The starting design is a 123-residue nanobody (VHH) for which modelling finds no convincing way to sit on its target, a DUF3846 domain-containing protein from Actinomycetes. All structures and outcomes described here are model predictions, and none comes from an experiment.

The target sequence is: MSNLFRAVTIDVDGNAEAVQWDTTTGTLTHLQQAVGGLVDLVALHEHVTMWVNDEGIVKGMPMNIVATSIARGFGFTHQPYFGTAVFTGGGDEEGETLGLSEQHVEALMNLARLAQLQLA

The starting nanobody is: QVQLVESGGGLVQAGGSLRLSCTASGRISDGFIMAWFRQAPGKERDRVSAIQLLFGVTWYHDSVKGRFTISRDNAKNTVYLQMNSLKPEDTAVYYCAATDGINLFGDEDYDYWGQGTQVTVSS

The two are predicted to dock like this:
Amino acid sequence: MSNLFRAVTIDVDGNAEAVQWDTTTGTLTHLQQAVGGLVDLVALHEHVTMWVNDEGIVKGMPMNIVATSIARGFGFTHQPYFGTAVFTGGGDEEGETLGLSEQHVEALMNLARLAQLQLA
Amino acid sequence: QVQLVESGGGLVQAGGSLRLSCTASGRISDGFIMAWFRQAPGKERDRVSAIQLLFGVTWYHDSVKGRFTISRDNAKNTVYLQMNSLKPEDTAVYYCAATDGINLFGDEDYDYWGQGTQVTVSS
Repeated sequence: MSNLFRAVTIDVDGNAEAVQWDTTTGTLTHLQQAVGGLVDLVALHEHVTMWVNDEGIVKGMPMNIVATSIARGFGFTHQPYFGTAVFTGGGDEEGETLGLSEQHVEALMNLARLAQLQLA
Repeated sequence: QVQLVESGGGLVQAGGSLRLSCTASGRISDGFIMAWFRQAPGKERDRVSAIQLLFGVTWYHDSVKGRFTISRDNAKNTVYLQMNSLKPEDTAVYYCAATDGINLFGDEDYDYWGQGTQVTVSS
């Protein structure tokens, strides 16, 4: 079995990218590299977690309009989100972060496109 | 391969309601977005509403928010557009469309299109 961990990154310019990580040594390093620092999470759905920089406002990161729009679609309407957003699966029974299924990657890529079209 | 068939269009007086249906024949991935577009004569085609099939997340054009509701019945491979408080400016051919996210711009961004159903709202 390959150890491929699927995620979707969305940068502050709205560029969505499906990525696959080698997480044999853990997921946290990849998340921190993608967001540019320590991470905070938002459990958007049972199978979808969004990760953002936990100090995005303090570090002056721009608002991520596409990621914020996606979060609103899941009912998270109370705050904006800043910096690059990373989307992964949910947690397993041990609390470990799971990768996205191919179906969930496709769904998130489509949500990102729809969010951009809605903002245009 | 997917074919989309719209139904439910017709003539209705201002303030009335219609419910459009779009049924997919063939298999649509749960990752797809399905959308309703409309085009009035002499105008460009506009996006009206969309729904992501797996998560049920929806979006609406500002001109229809609060009046139109998009929904899905995955068991029937069908999406619906409930149109309430209809206005003459809602008069258009309504198209169902579906996409897997390959193209990001205009009508070229959607892979499958229905034939359209006419909605006419009289004053």

Residues are numbered sequentially along each chain, not by an antibody scheme. Every mutation is in the binder and is made on the parent sequence, meaning the best design so far.

Is there any binding penalty from Gly31→Tyr/Phe55→Leu/Asp100→Thr/Leu104→Glu? Yes, a penalty is predicted. The mutant adds a bulky ring to CDR1, removes one from CDR2 and relocates a negative charge within CDR3. Neither it nor the starting design settles reliably on the target, so contacts cannot explain the difference. The parent sequence stays.

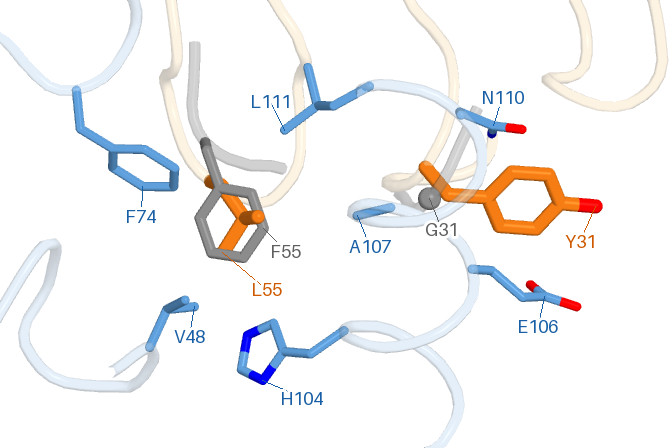
Phe55→Leu and Gly31→Tyr, with old side chains in gray, new ones in orange and target residues, including Phe74, Glu106 and Leu111, in blue. Dashes in these pictures mark polar contacts in a single prediction; the description keeps to bonds found in a majority of the models.

Does Phe32→His bring about stronger binding than that of the parent sequence? Yes, stronger binding is predicted. The nanobody now takes a defined position, with His32 in CDR1 resting against target Glu106 and hydrogen bonding to it. Histidine keeps a flat ring but adds nitrogens that can donate a hydrogen bond, which probably suits this acidic neighbor. The mutation is carried forward.

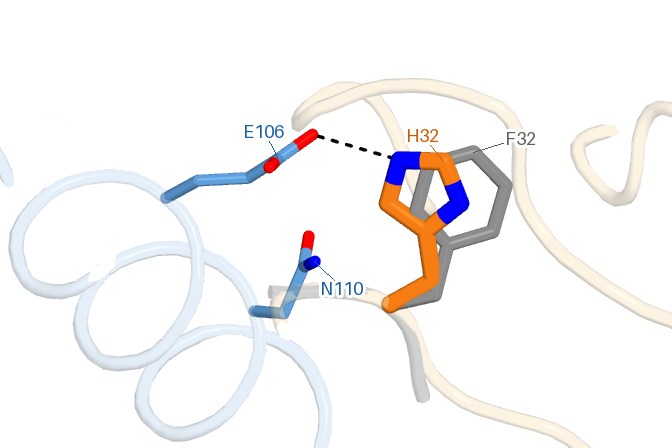
Phe32→His with target Glu106 and Asn110.

Would Phe105→Tyr/Gly106→Gln be a step backward for this binder? Yes, modelled binding worsens. Both original CDR3 residues only graze target Arg113, and the glycine also brushes target Leu117, yet the mutant has no dependable placement. The loop may need glycine's flexibility, although the two mutations cannot be judged separately. Neither is kept.

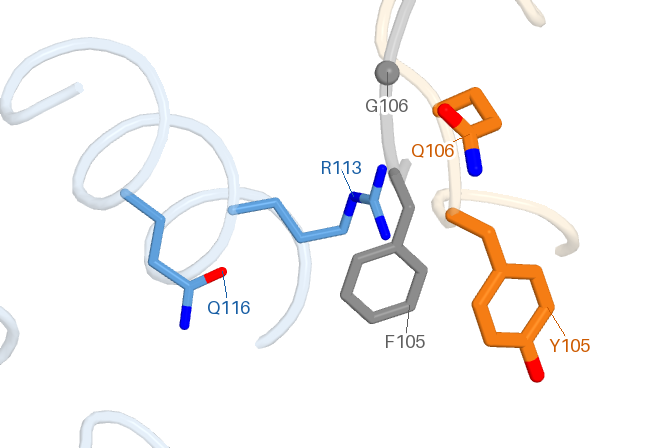
Phe105→Tyr/Gly106→Gln with target Arg113 and Gln116.

Could Gly31→Lys/Val57→Thr/Thr99→Lys cost the binder some of its grip? Yes, the predicted grip loosens greatly. In the parent sequence, the Gly31 backbone hydrogen bonds to target Asn110, Val57 in CDR2 lies against target Gly73 and Leu111, and Thr99 in CDR3 just reaches target Asn110. The mutant loses its defined position and is discarded. Two long, charged lysines may be hard to accommodate, and threonine brings a hydroxyl to a nonpolar contact, but no single cause is isolated.

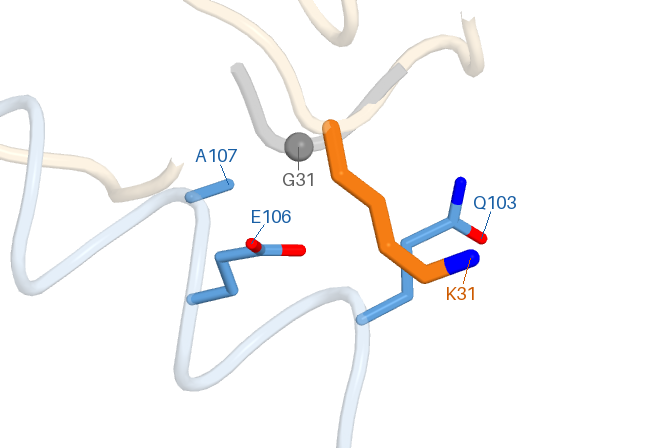
Gly31→Lys laid onto the parent's pose, with target Gln103, Glu106 and Ala107.

Does Gly31→Ser/Leu54→Glu/Asp109→Gly carry a binding penalty? No, the prediction is a bonus. Ser31 keeps the backbone hydrogen bond to target Asn110, adds a hydrogen bond to target Glu106, and nestles against that glutamate and target Ala107. In CDR2, Leu54 simply leans on target Gln103, His104 and Ala107, whereas Glu54 hydrogen bonds to the first two, a plausible better match for their polar side chains. Position 109 in CDR3 trades a faint contact with target Arg113 for one with Leu117. Although binder Ser29 loses its hydrogen bond to target Glu106 and binder Gln52 its packing with target Ala107, the three mutations succeed as a set and are kept.

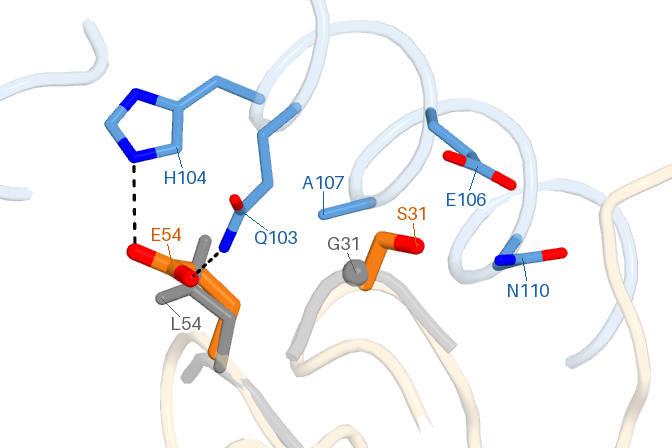
Gly31→Ser and Leu54→Glu with target Gln103, His104, Glu106, Ala107 and Asn110.

Does Ile33→Gln make binding stronger than in the parent sequence? No, computed binding weakens. Ile33 in CDR1 fits against target Asn110 and Leu114. Glutamine replaces that packing with a hydrogen bond to the backbone of target Asn110, while binder Ser31 loses its own backbone bond to that residue. The new polar contact apparently does not repay these losses, so Ile33 stays.

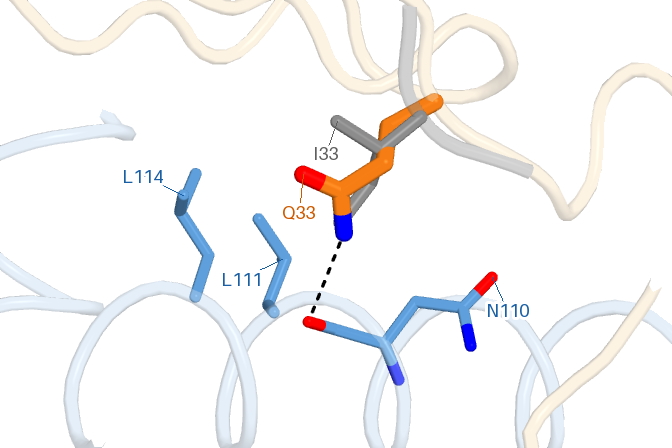
Ile33→Gln with target Asn110, Leu111 and Leu114.

Would Gly101→Leu set this binder back? Yes, predicted binding becomes far worse. Gly101 in CDR3 makes only glancing contact with target Glu106 and Asn110, and with leucine there the nanobody finds no reliable seat. There may be too little room for the side chain, or the loop may need a bend that glycine makes easily. Glycine is retained.

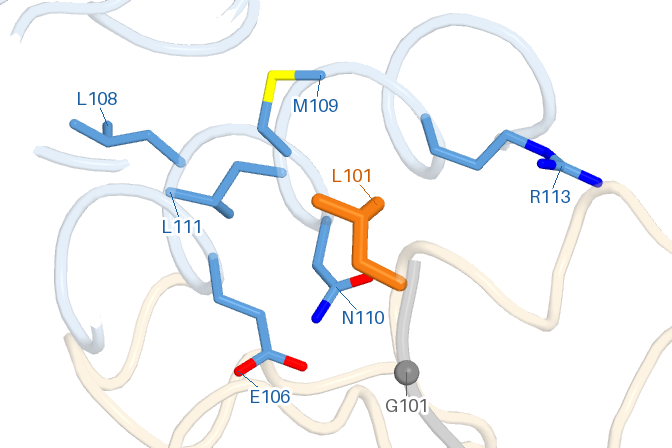
Gly101→Leu laid onto the parent's pose, with target residues including Glu106, Asn110 and Arg113.

Could Glu54→Pro/Val57→Pro loosen the binder's hold on the target? Yes, the modelled hold loosens severely. Glu54 normally hydrogen bonds to target Gln103 and His104, while Val57 covers target Gly73, Phe74 and Leu111. The mutant cannot be placed with confidence. Proline cannot make glutamate's hydrogen bonds, and two rigid residues may also distort CDR2. Both are rejected.

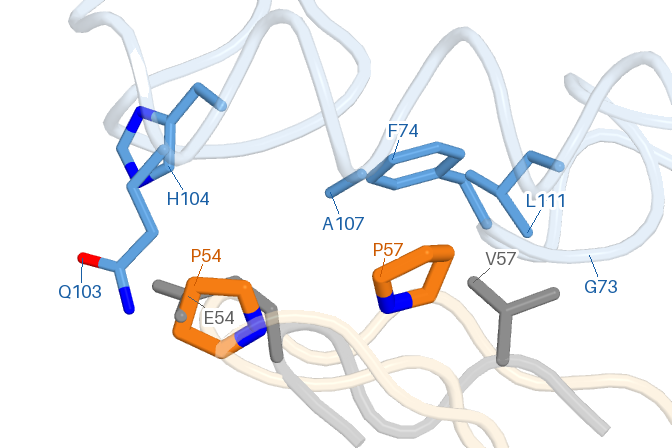
Glu54→Pro/Val57→Pro with target residues including Gly73, Phe74, Gln103 and His104.

Any binding penalty from Gly109→Thr? Yes, the model predicts one. A light touch on target Leu117 gives way to an equally light one on target Arg113. Elsewhere, binder Leu104 stops packing against that arginine, while binder Gln52 regains target Ala107. A shift in CDR3 could be responsible, but these contacts give no clear explanation. The parent sequence is unchanged.

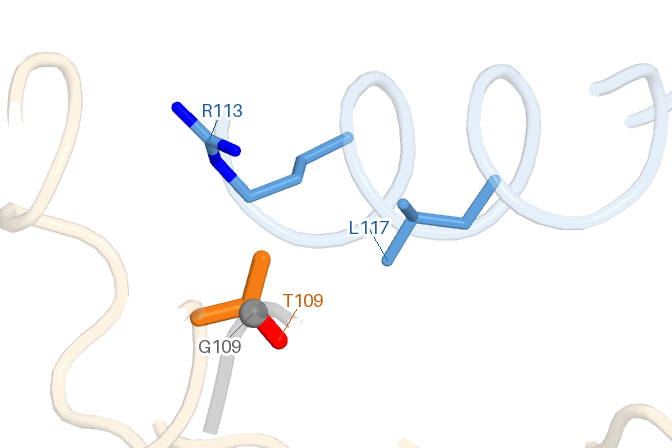
Gly109→Thr with target Arg113 and Leu117.

Does Asp30→Ser yield stronger binding than the parent sequence has? No, predicted binding is about the same. Asp30 in CDR1 scarcely reaches target Gln103, whereas serine hydrogen bonds to it, and binder Gln52 again picks up target Ala107. An added hydrogen bond need not be a net gain, perhaps because it replaces one to water. The mutation is not adopted.

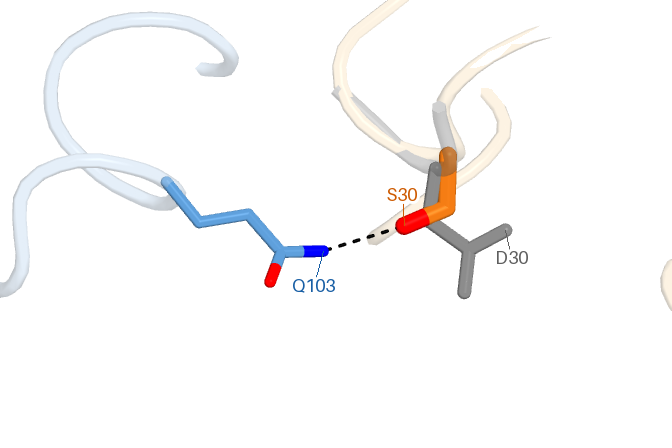
Asp30→Ser with target Gln103.

Would Gly101→Val be a step backward? Yes, binding is expected to worsen. Valine presses against target Glu106 and Asn110, which glycine only skims, and binder Gln52 gains contact with target Ala107. More contact is therefore no guarantee of a better fit. Valine does less harm than the larger leucine, consistent with crowding or loop strain at this position, and Gly101 remains.

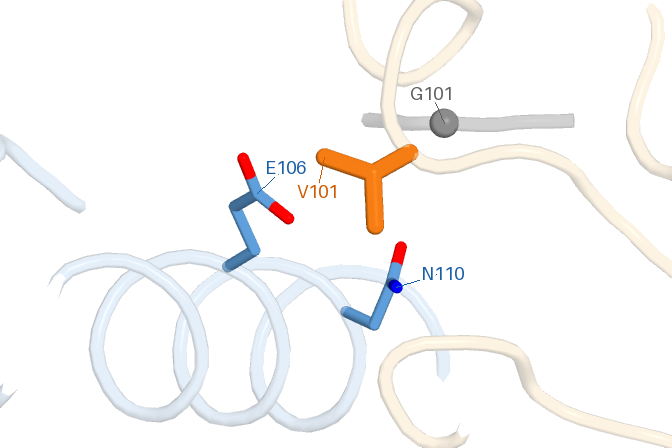
Gly101→Val with target Glu106 and Asn110.

Could Ser31→Arg cost the binder some grip? Yes, a great deal of predicted grip is lost. Serine fits closely against target Glu106 and Ala107 and hydrogen bonds to target Glu106 and Asn110. Arginine might seem a natural partner for the glutamate, but the mutant has no trustworthy placement. The site probably needs a small residue, which also fits the earlier mutants containing Tyr31 or Lys31. Ser31 stays.

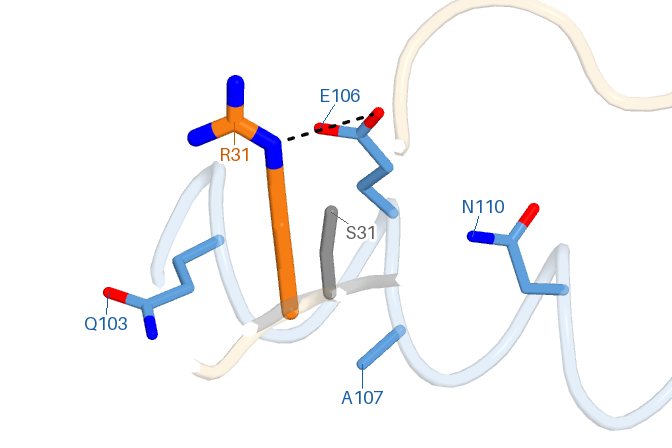
Ser31→Arg with target Gln103, Glu106, Ala107 and Asn110.

Is there a binding penalty for Asn103→Asp/Gly109→Phe? None; the computed result is a bonus. In CDR3, Asn103 has no steady partner, whereas Asp103 makes a backbone hydrogen bond to target Arg113, whose positive charge may also favor it. Phe109 spreads over target Arg113, Leu114 and Leu117, where glycine hardly reaches the last of these. Covering the leucines with a ring plausibly helps, even though binder Leu104 loses its packing with the arginine. The pair is carried forward, with the share of each unknown.

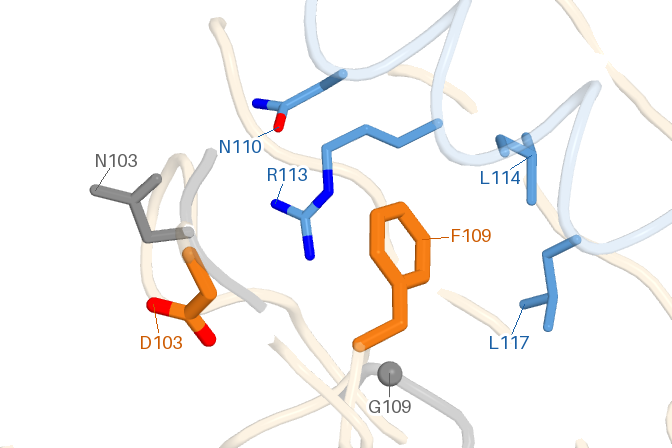
Asn103→Asp/Gly109→Phe with target Asn110, Arg113, Leu114 and Leu117.

Does Glu54→Pro alone bring stronger binding than that of the parent sequence? No, predicted binding weakens sharply. The hydrogen bonds to target Gln103 and His104 vanish, proline rests only on target Ala107, and the nanobody sits differently. Lost polar partners and a constrained CDR2 backbone are both likely contributors. Glu54 is kept.

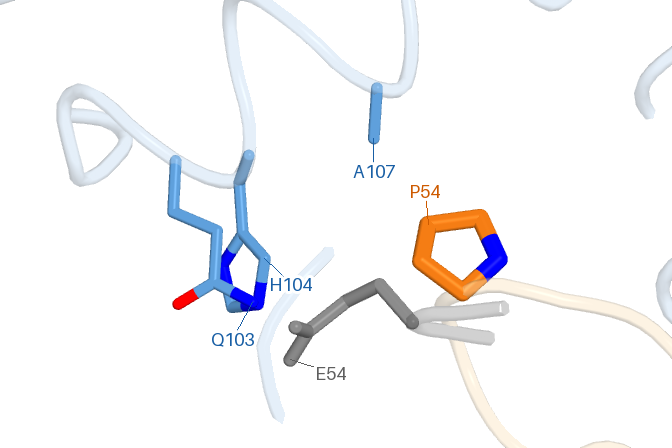
Glu54→Pro with target Gln103, His104 and Ala107.

Would His32→Ser/Val57→Ala/Leu104→Glu/Phe109→Gly be a step backward? No, it is a predicted step forward. By now His32 only brushes target Asn110, as does serine, and binder position 104 has no steady contact before or after. Ala57 retains valine's contacts with target Gly73, Phe74 and Leu111, while binder Thr58 gains a backbone-to-backbone hydrogen bond with that glycine, perhaps because a smaller neighbor lets CDR2 approach more closely.

There are losses too. Gly109 gives up the ring's packing for a faint contact with target Leu117, binder Arg47 loses a hydrogen bond to that leucine's backbone, and binder Trp59 comes away from target Leu111 and Leu114. The contacts only partly explain the improvement, and all four mutations enter the parent sequence together.

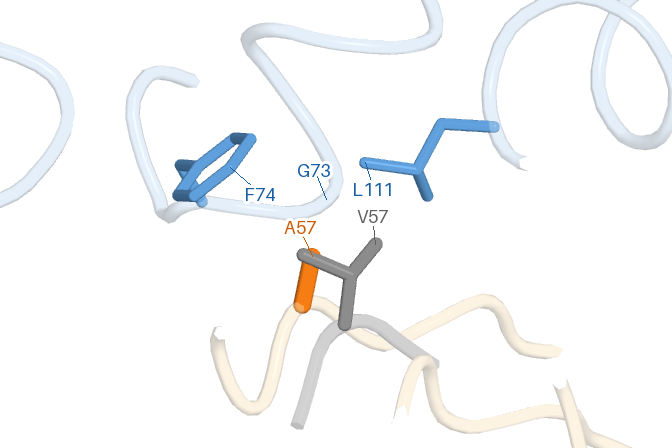
Val57→Ala with target Gly73, Phe74 and Leu111.

Could Gln52→Leu/Glu104→Ile weaken the binder's grip? Yes, the modelled grip becomes much looser. Gln52 in CDR2 meets target Ala107 and Leu111, but leucine keeps only the alanine. Ile104 just grazes target Arg113, where glutamate has no steady partner. Binder Ala50 also loses target Leu114, and binder Phe55 loses target Ala107 and Leu108. New contacts from binder Arg47 to target Gln118 and from binder Trp59 to target Ser69 and Gly73 evidently do not compensate. The pattern suggests that CDR2 sits less snugly, though neither mutation can be blamed alone, and both are dropped.

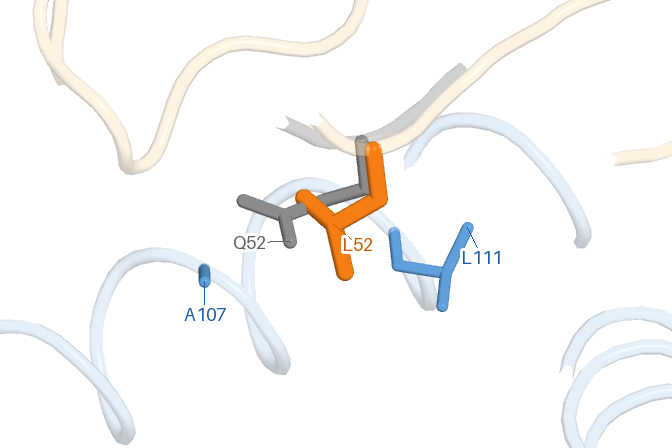
Gln52→Leu with target Ala107 and Leu111.

Any binding penalty from Thr99→Ile? None; a gain is predicted. Threonine hardly meets target Asn110, whereas isoleucine packs against it, probably because the larger nonpolar side chain fills the gap better. Binder Arg47 gains contact with target Gln118 and binder Tyr110 with target Leu117, while binder Ala57 loses target Leu111. The mutation is kept.

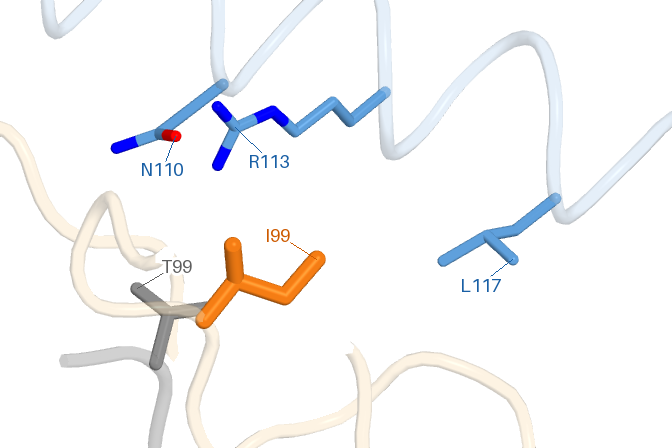
Thr99→Ile with target Asn110, Arg113 and Leu117.

This mutant is the best design overall, with a confidently modelled interface and far better predicted binding than the start. Its net changes are Gly31→Ser/Phe32→Ser/Leu54→Glu/Val57→Ala/Thr99→Ile/Asn103→Asp/Leu104→Glu/Asp109→Gly.

Its sequence is: QVQLVESGGGLVQAGGSLRLSCTASGRISDSSIMAWFRQAPGKERDRVSAIQLEFGATWYHDSVKGRFTISRDNAKNTVYLQMNSLKPEDTAVYYCAAIDGIDEFGDEGYDYWGQGTQVTVSS

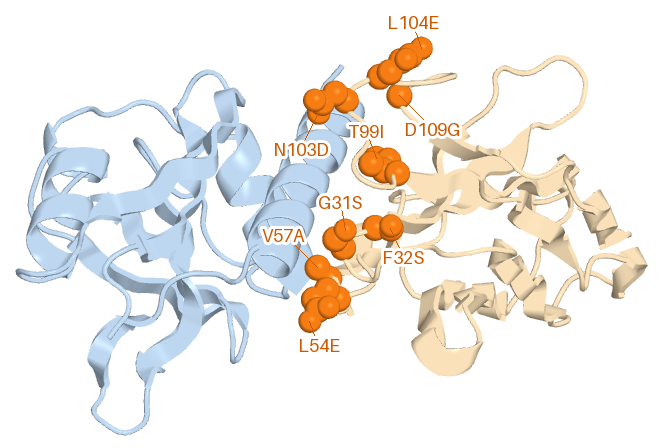
The whole final complex, with the target in pale blue, the binder in pale orange and side chains that differ from the start as orange spheres.

The predictions favor a binder that covers this target's mostly helical, nonpolar patch and hydrogen bonds to the polar residues beside it. CDR2 carries much of the interface. Its aromatic Phe55 lies among target His45, Val48, Phe74, His104, Ala107, Leu108 and Leu111, and its Trp59 spans target Gly73, Leu111, Leu114 and Gln118 while bonding to the backbone of target Ser69. Binder Ala50, Gln52 and a small Ala57 complete this packing, and the Thr58 backbone pairs with target Gly73.

For the polar partners, the models favor a small hydrogen-bonding serine at binder position 31, facing target Glu106, and glutamate at 54, facing target Gln103 and His104. They prefer nonpolar isoleucines at binder positions 33 and 99 around target Asn110, with binder Tyr110 and framework Arg47 reaching target Leu117 and Gln118, respectively. They disfavor bulk at binder position 31, glutamine at 33, proline at 54, threonine at 109, valine or leucine in place of Gly101, and the pairing of Leu52 with Ile104.